# Fitting a nanobody to a charged and aromatic helical surface

A surface that mixes acidic and basic side chains with exposed aromatic rings poses a chemical problem: a binder has to cover the nonpolar patches without leaving buried polar groups unpaired. The target here, a co-chaperone DjlA N-terminal domain-containing protein from Sandaracinus amylolyticus, presented such a surface across its helices and a connecting loop.

Target sequence: MDFTQLNPQERLALAALVRTMLRLDRSYSSEESERLHAIAEELGDPEAFWEAIERAAQSVTNERELEAVTRGVTRPESRELMLDVLESVAAAEVESSAELKMLADLRALWNMPAPA

Starting nanobody (VHH): EVQLVESGGGLVQAGGSLRLSCAASGSIPRIIGSRWYRQAPGKQRELVASITSLGRTKYVDSVKGRFTISRDNAENTLYLQMNSLKPEDTAVYYCWDLILGDDIYTYWGQGTQVTVSS

Predicted starting complex, target first:
């Protein structure tokens, strides 16, 4: 799936999930920063990504709202893309049990199998 | 809270130069990326230049070789050196910071007008 094929609601969900993952990480690395910038470029519209970040900060302010936007991502291709992105952000860090739990919870929510 | 204030805009003749500054003030967490945007009358805002915390820069093609983005981390100040200015560069210029604190935030400056006369 091409990053530019995410619709606005899917971009909002991705932005909210990225923000949530970053809140779990107290030792944010330069690699994670570069990966975040790369994500914005890979979406093909960096302004749309940053607008989604700003919108997520305003409209996705608790776990119930995060779950709602996440459940609204129904396309399997979008779900796979978002997991790949989030795993790439997490992998730029020293391993974190909180980030791994977040990814596992997301797979469960989307009825997606754990990697082999 | 972070506040961004642009300065250095104004009226300049074609071929001239300006240096824009964007000072970040307040209790500043880590700035992990910065950008200059511009918006000409009747047009959408466009990215002009970006710089990451590692110093990687990018420019829109129309300004490559003429504009230079830089950052003074000691003063929390972002710069845009604009040389060989053209009337097409006329716009309001905005700075933008990506900031990591207890969450990830974006902040915008108020904008500074750049007018290039022919």
């Amino acid at each position: 799936m091409d990053f530019t094929q995410l619709n606005p609601q899917e971009r909002l969900a991705l932005a909210a999930l990225v923000r949530t993952m970053l809140r779990l990480d107290r030792s944010y690395s330069s690699e994670e920063s570069e990966r975040l910038h790369a994500i914005a470029e890979e979406l093909g519209d960096p302004e749309a990504f940053w607008e989604a970040i700003e919108r997520a900060a305003q409209s996705v302010t608790n776990e119930r709202e995060l779950e709602a936007v996440t459940r609204g991502v129904t396309r399997p291709e979008s779900r796979e893309l978002m997991l790949d992105v989030l795993e790439s952000v997490a992998a730029a860090e020293v391993e974190s049990s909180a980030e791994l739990k977040m990814l596992a919870d997301l797979r469960a929510l989307w009825n997606m199998p754990a990697p082999a | 809270e972070v506040q961004l204030v642009e300065s250095g805009g104004g009226l300049v003749q074609a071929g001239g130069s300006l240096r824009l500054s964007c000072a970040a003030s307040g209790s500043i967490p880590r700035i992990i990326g910065s950008r200059w945007y511009r918006q000409a009358p009747g047009k959408q805002r466009e990215l002009v230049a970006s710089i990451t915390s590692l110093g990687r820069t990018k420019y829109v093609d129309s300004v490559k070789g003429r504009f230079t983005i830089s950052r003074d981390n000691a003063e929390n100040t972002l710069y845009l050196q604009m040389n060989s200015l053209k009337p097409e560069d006329t716009a309001v210029y905005y700075c933008w910071d990506l900031i990591l604190g207890d969450d990830i935030y974006t902040y915008w400056g108020q904008g500074t007008q750049v007018t290039v006369s022919s």

All structures and outcomes below came from computational prediction, and none was measured in an assay. A script chose the substitutions, and each round was compared with the current lead, initially the starting design. Numbering runs sequentially along each chain rather than by an antibody scheme. Target residues are labelled as such, and all others belong to the binder.

## Round 1: G33L

G33L, in CDR1, was computed to be unfavorable. The glycine had only grazed target H37, and with leucine the binder could not be placed reliably. The position may have had little room for a side chain, or needed glycine's backbone freedom.

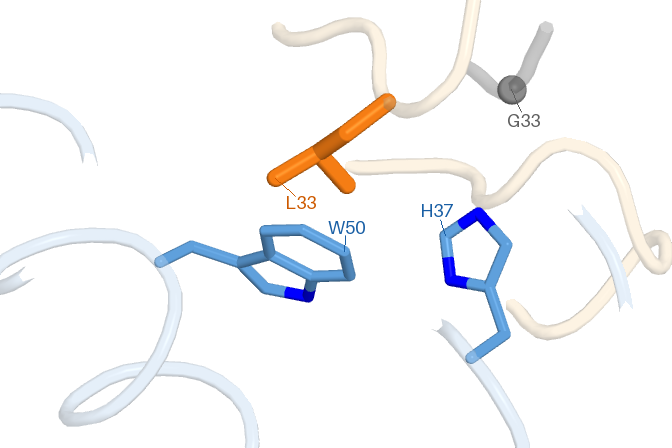
G33L beside target H37 and W50, with the old side chain gray, the new one orange and target residues blue. Here and below, any dashes link polar atoms that lie close in one sampled model; the description keeps to bonds found in a majority of the models.

## Round 2: D103L

Predicted affinity fell with D103L in CDR3. The aspartate had formed salt bridges with target R19 and R23 and rested against the latter, whereas the variant had no dependable pose. A purely nonpolar side chain probably made a poor neighbor for these arginines.

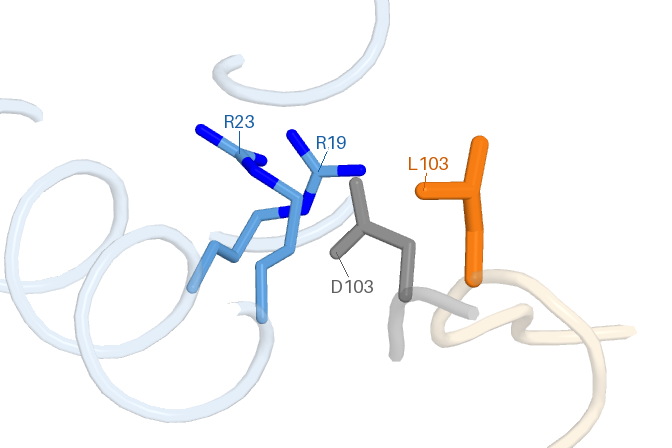
D103L near target R19 and R23, with the variant laid onto the earlier design's pose.

## Round 3: W96F and T106I

With W96F and T106I together in CDR3, computed binding went down. W96 had packed against target W50, while T106 had touched and hydrogen-bonded to target E54. The variant's placement was uncertain, and this round alone could not assign the loss to either substitution.

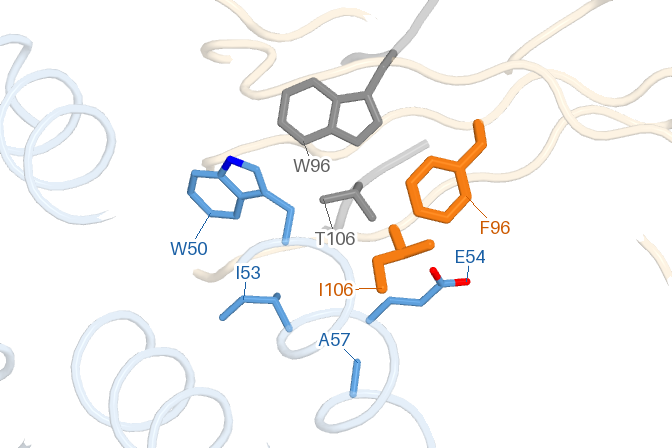
W96F and T106I with target W50, I53, E54 and A57.

## Round 4: L54H

The CDR2 substitution L54H gave lower predicted affinity, so the starting design remained the current lead. Leucine had lain against target S30 and E34. No trustworthy pose emerged for histidine, whose rigid ring may have fitted poorly against this helix.

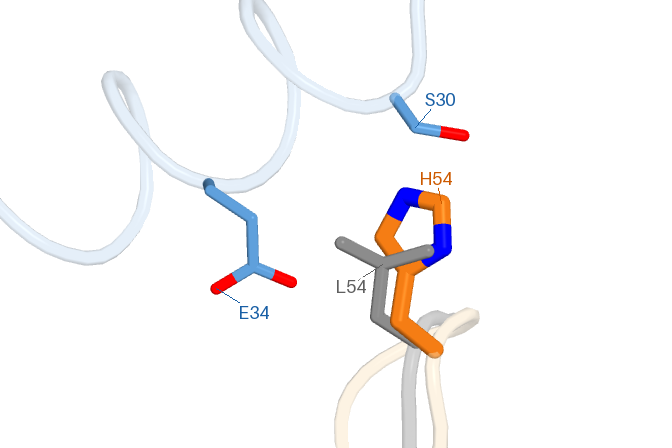
L54H near target S30 and E34, with the variant superimposed on the earlier design's pose.

## Round 5: T106I

T106I alone was computed to be favorable and entered the current lead. Isoleucine gave up threonine's hydrogen bond to target E54 but still packed there, and it also reached target W50 and I53. Covering this nonpolar patch apparently outweighed the lost polar contact. The result also implicated W96F in round 3, suggesting that the larger tryptophan ring mattered beside target W50.

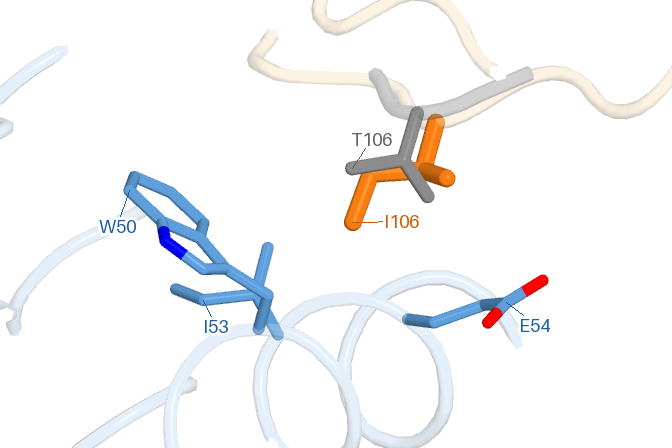
T106I with target W50, I53 and E54.

## Round 6: L98Q

Predicted affinity fell sharply with L98Q in CDR3. Leucine had sat against target W50, and the glutamine variant had no well-defined binding position. An amide is costly to remove from water without a hydrogen-bond partner, which may explain why it substituted so poorly beside the indole ring.

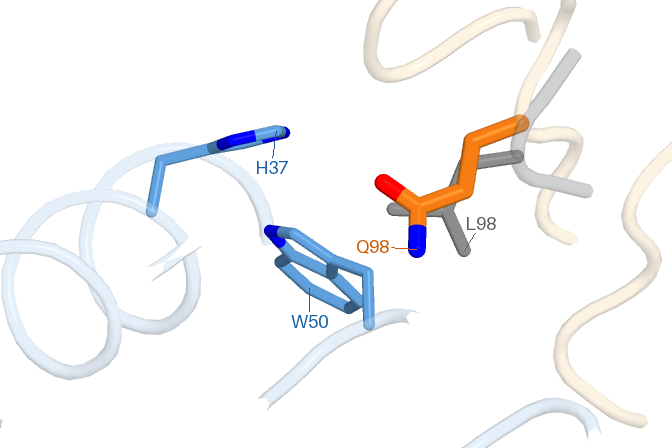
L98Q with target H37 and W50.

## Round 7: I32G and L100M

Computed binding went up when I32G in CDR1 was paired with L100M in CDR3, and both were carried forward. Glycine lost isoleucine's packing on target S33 but kept the backbone hydrogen bond to target H37. Methionine preserved leucine's contact with target Y28 and extended to target S33.

Elsewhere, I104 gained packing against target Y28 and I53, and Y105 against target A57. The loops may have settled more closely as methionine took over the contact that isoleucine had left, but neither substitution could be credited separately.

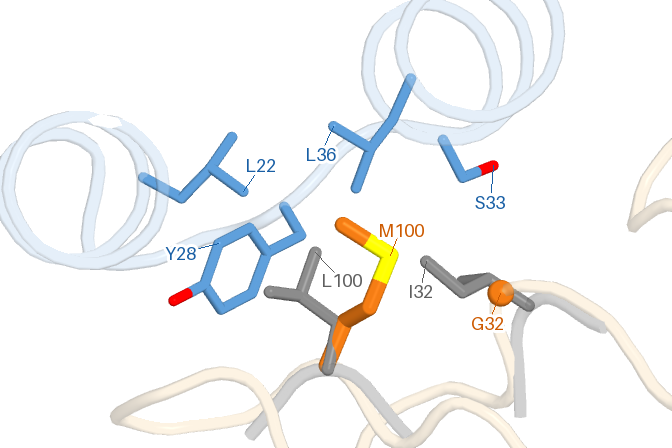
I32G and L100M with target L22, Y28, S33 and L36.

## Round 8: D102W

D102W, in CDR3, was computed to be unfavorable. Aspartate had made only glancing contact with target R23 and Y28. Tryptophan packed against target R26, and G32 gained a backbone hydrogen bond to target S33. These gains did not explain the result, although removing a negative charge near the target's arginines may have cost more than they returned.

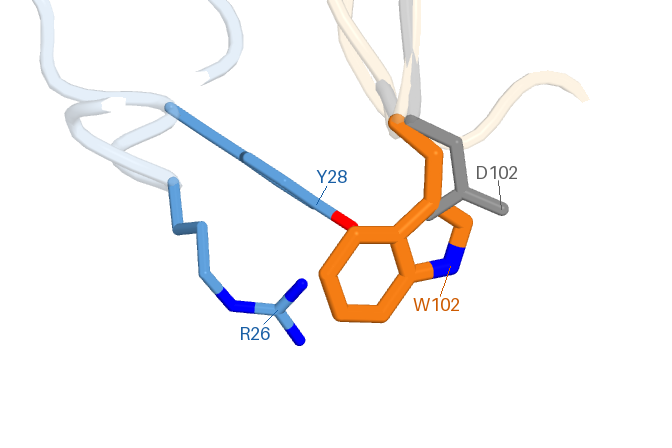
D102W with target R26 and Y28.

## Round 9: G33S

Predicted affinity was lower with G33S in CDR1. Where glycine had scarcely met target H37, serine packed against it and formed a hydrogen bond. However, that histidine lost its bond to the G32 backbone and its packing with T52, and R30 lost its hydrogen bond to the backbone of target Y28. Together with round 1, this suggested that even a small side chain here displaced its neighbors.

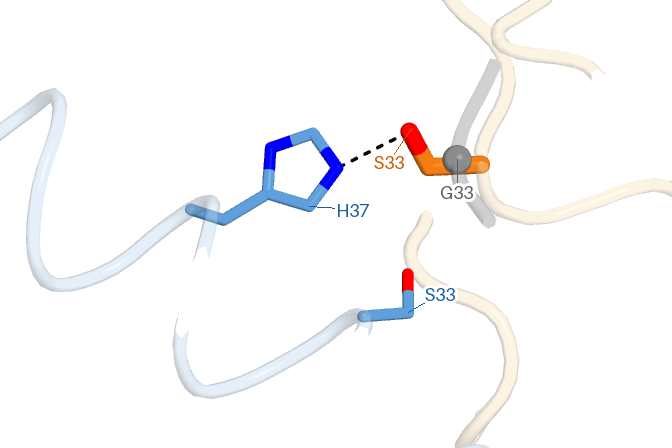
The binder's G33S with target S33 and H37.

## Round 10: S53R

With S53R in CDR2, computed binding went down. Serine's hydrogen bond to target S33 gave way to a hydrogen bond and packing between arginine and target S30. The short hydroxyl probably suited the spot better than a long, charged chain that was costlier to hold still.

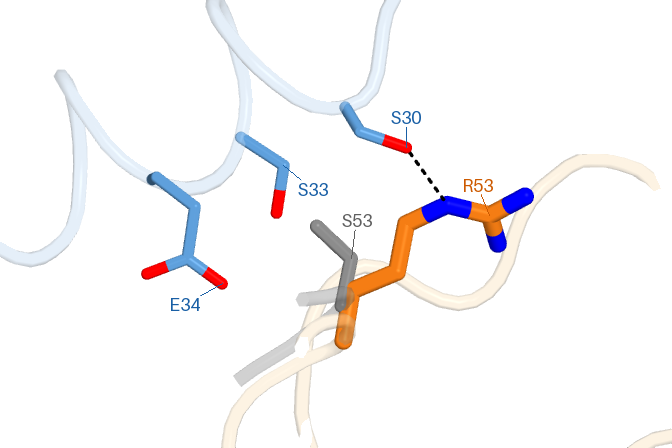
S53R with target S30, S33 and E34.

## Round 11: L54R and M100I

Combining L54R in CDR2 with M100I in CDR3 made predicted affinity fall. Position 54 kept its packing and backbone hydrogen bond with target E34, though arginine formed no salt bridge there. Position 100 still touched target Y28 and S33, while Y105 lost contact with target A57. So little changed that the contacts neither explained the drop nor singled out a substitution.

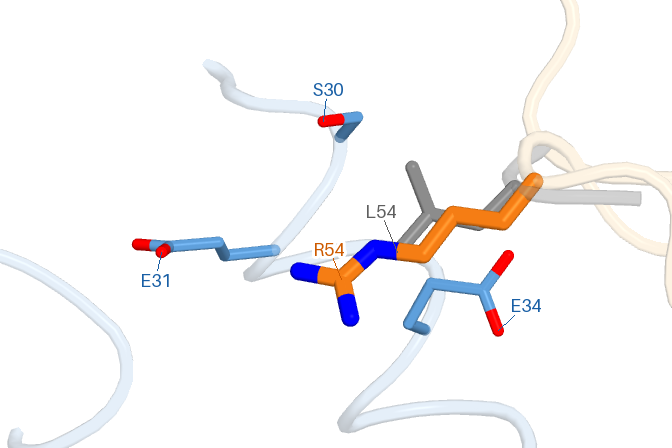
L54R with target S30, E31 and E34.

## Round 12: G32P

G32P, in CDR1, was computed to be strongly unfavorable. Glycine's backbone had hydrogen-bonded to target H37, and the proline variant could not be positioned with confidence. Proline lacks an amide hydrogen and restricts backbone angles, either of which could have disrupted this close approach.

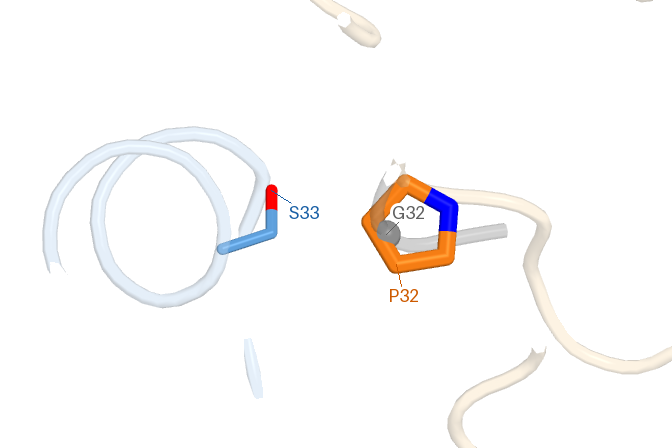
G32P beside target S33.

## Round 13: L54I

Computed binding went down with L54I in CDR2, leaving the round 7 design as the current lead. Isoleucine still packed on target E34 but lost the backbone hydrogen bond to it. S53 moved from target S33 to target S30, T52 lost its packing on target H37, and G32 gained a backbone hydrogen bond to target S33. Branching next to the backbone probably shifted the loop into a poorer fit.

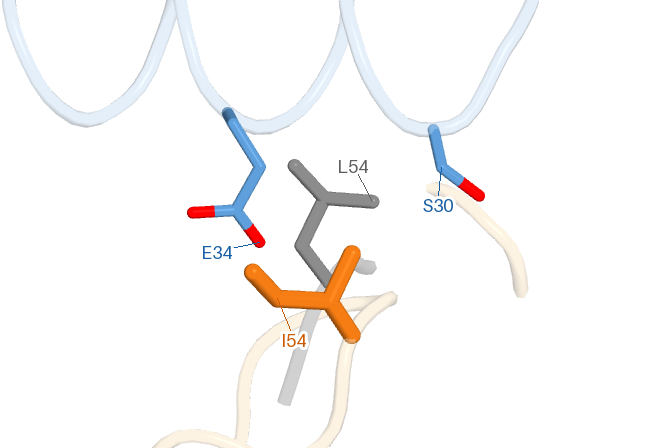
L54I with target S30 and E34.

## Round 14: D103T

Predicted affinity rose with D103T in CDR3, which joined the current lead. Threonine gave up the salt bridges to target R19 and R23, but packed on both and hydrogen-bonded to the backbone of target R19. Neighboring D102 took over the salt bridge to target R23. The gain came despite lost packing of I104 on target R19 and Y28, and of Y105 on target A57.

Set against leucine in round 2, this suggested that position 103 needed a small polar side chain, while the charge could sit next door.

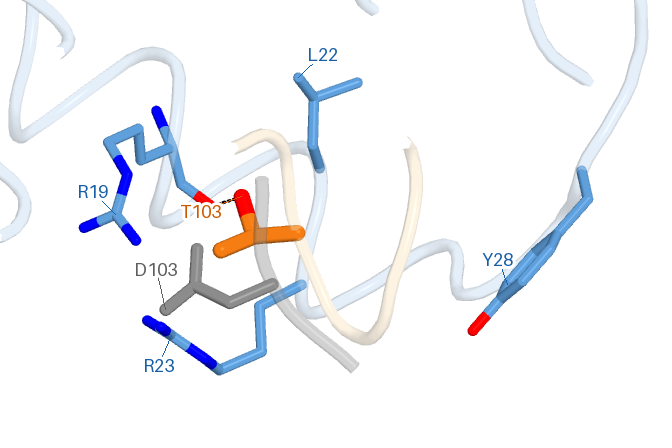
D103T with target R19, L22, R23 and Y28.

## Round 15: L54S

Predicted affinity was essentially unchanged by L54S in CDR2, and the current lead kept leucine. Packing on target S30 and E34 was exchanged for backbone and side-chain hydrogen bonds to target E34. The trade appeared roughly even, so shape may have mattered more here than hydrophobicity.

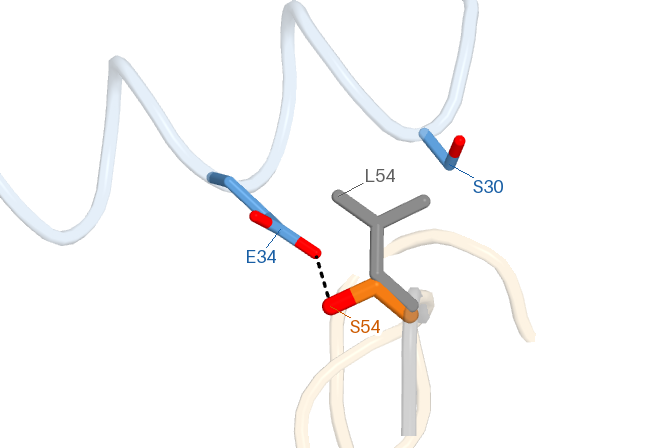
L54S with target S30 and E34.

## Round 16: R30Y

With R30Y in CDR1, computed binding went up, and the substitution was kept. Although arginine had contacted target Y28 in the starting design, it no longer had a consistent partner. Tyrosine packed against target Y28 and S29 and hydrogen-bonded to the backbone of target S30, while M100 gained contact with target E32. A ring bearing a hydroxyl plausibly suited this junction of loop and helix.

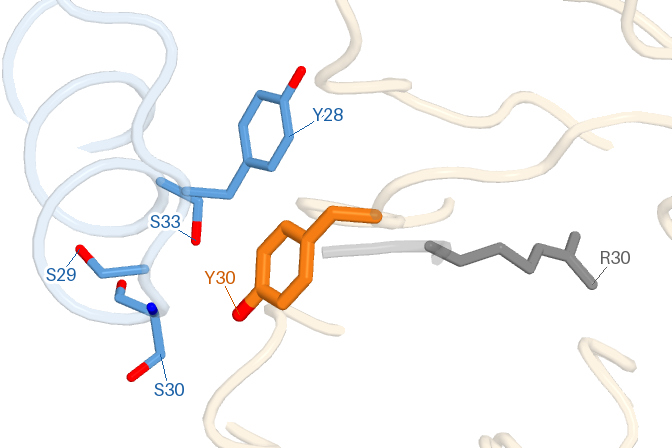
R30Y with target Y28, S29, S30 and S33, with the old binder laid onto the new pose.

## The final design

The best design carried R30Y, I32G, L100M, D103T and T106I. Its predicted affinity was far higher than that of the starting nanobody, and its interface was modelled with confidence.

Final sequence: EVQLVESGGGLVQAGGSLRLSCAASGSIPYIGGSRWYRQAPGKQRELVASITSLGRTKYVDSVKGRFTISRDNAENTLYLQMNSLKPEDTAVYYCWDLIMGDTIYIYWGQGTQVTVSS

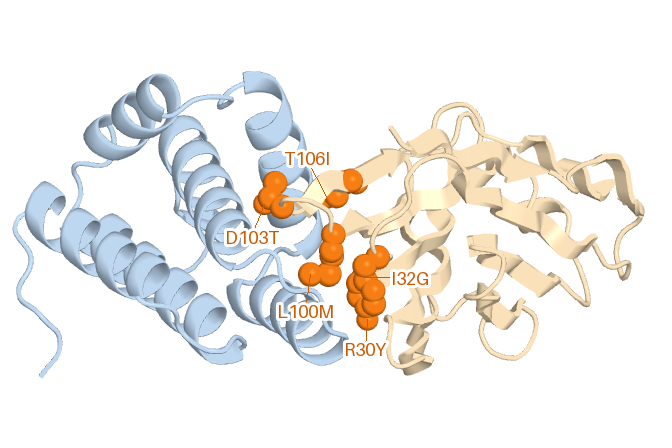
The whole final complex, with the target pale blue, the binder pale orange and side chains that differ from the start as orange spheres.

## What this target wants from a binder

The predictions favored nonpolar cover around target W50 and I53, supplied by W96, L98, I104 and I106. Around target Y28, they favored an aromatic Y30 and a flexible M100, the latter introduced together with G32. Beside target R19 and R23, the preferred arrangement was a small polar T103 next to an acidic D102.

Along the helix bearing target S33, E34 and H37, the predictions favored a close approach, with glycines at binder positions 32 and 33, serine at 53, and leucine or serine at 54. Polar contacts that were never varied completed the modelled interface: T52 and R56 with target E34, K58 with target E41, R35 and Y37 with target E47, and W108 with target E54.

On the binder, the predictions argued most strongly against proline at 32 and a polar amide at 98. They also disfavored adding a side chain at 33, arginine at 53, histidine or isoleucine at 54, a smaller ring at 96, and large hydrophobic residues at 102 or 103.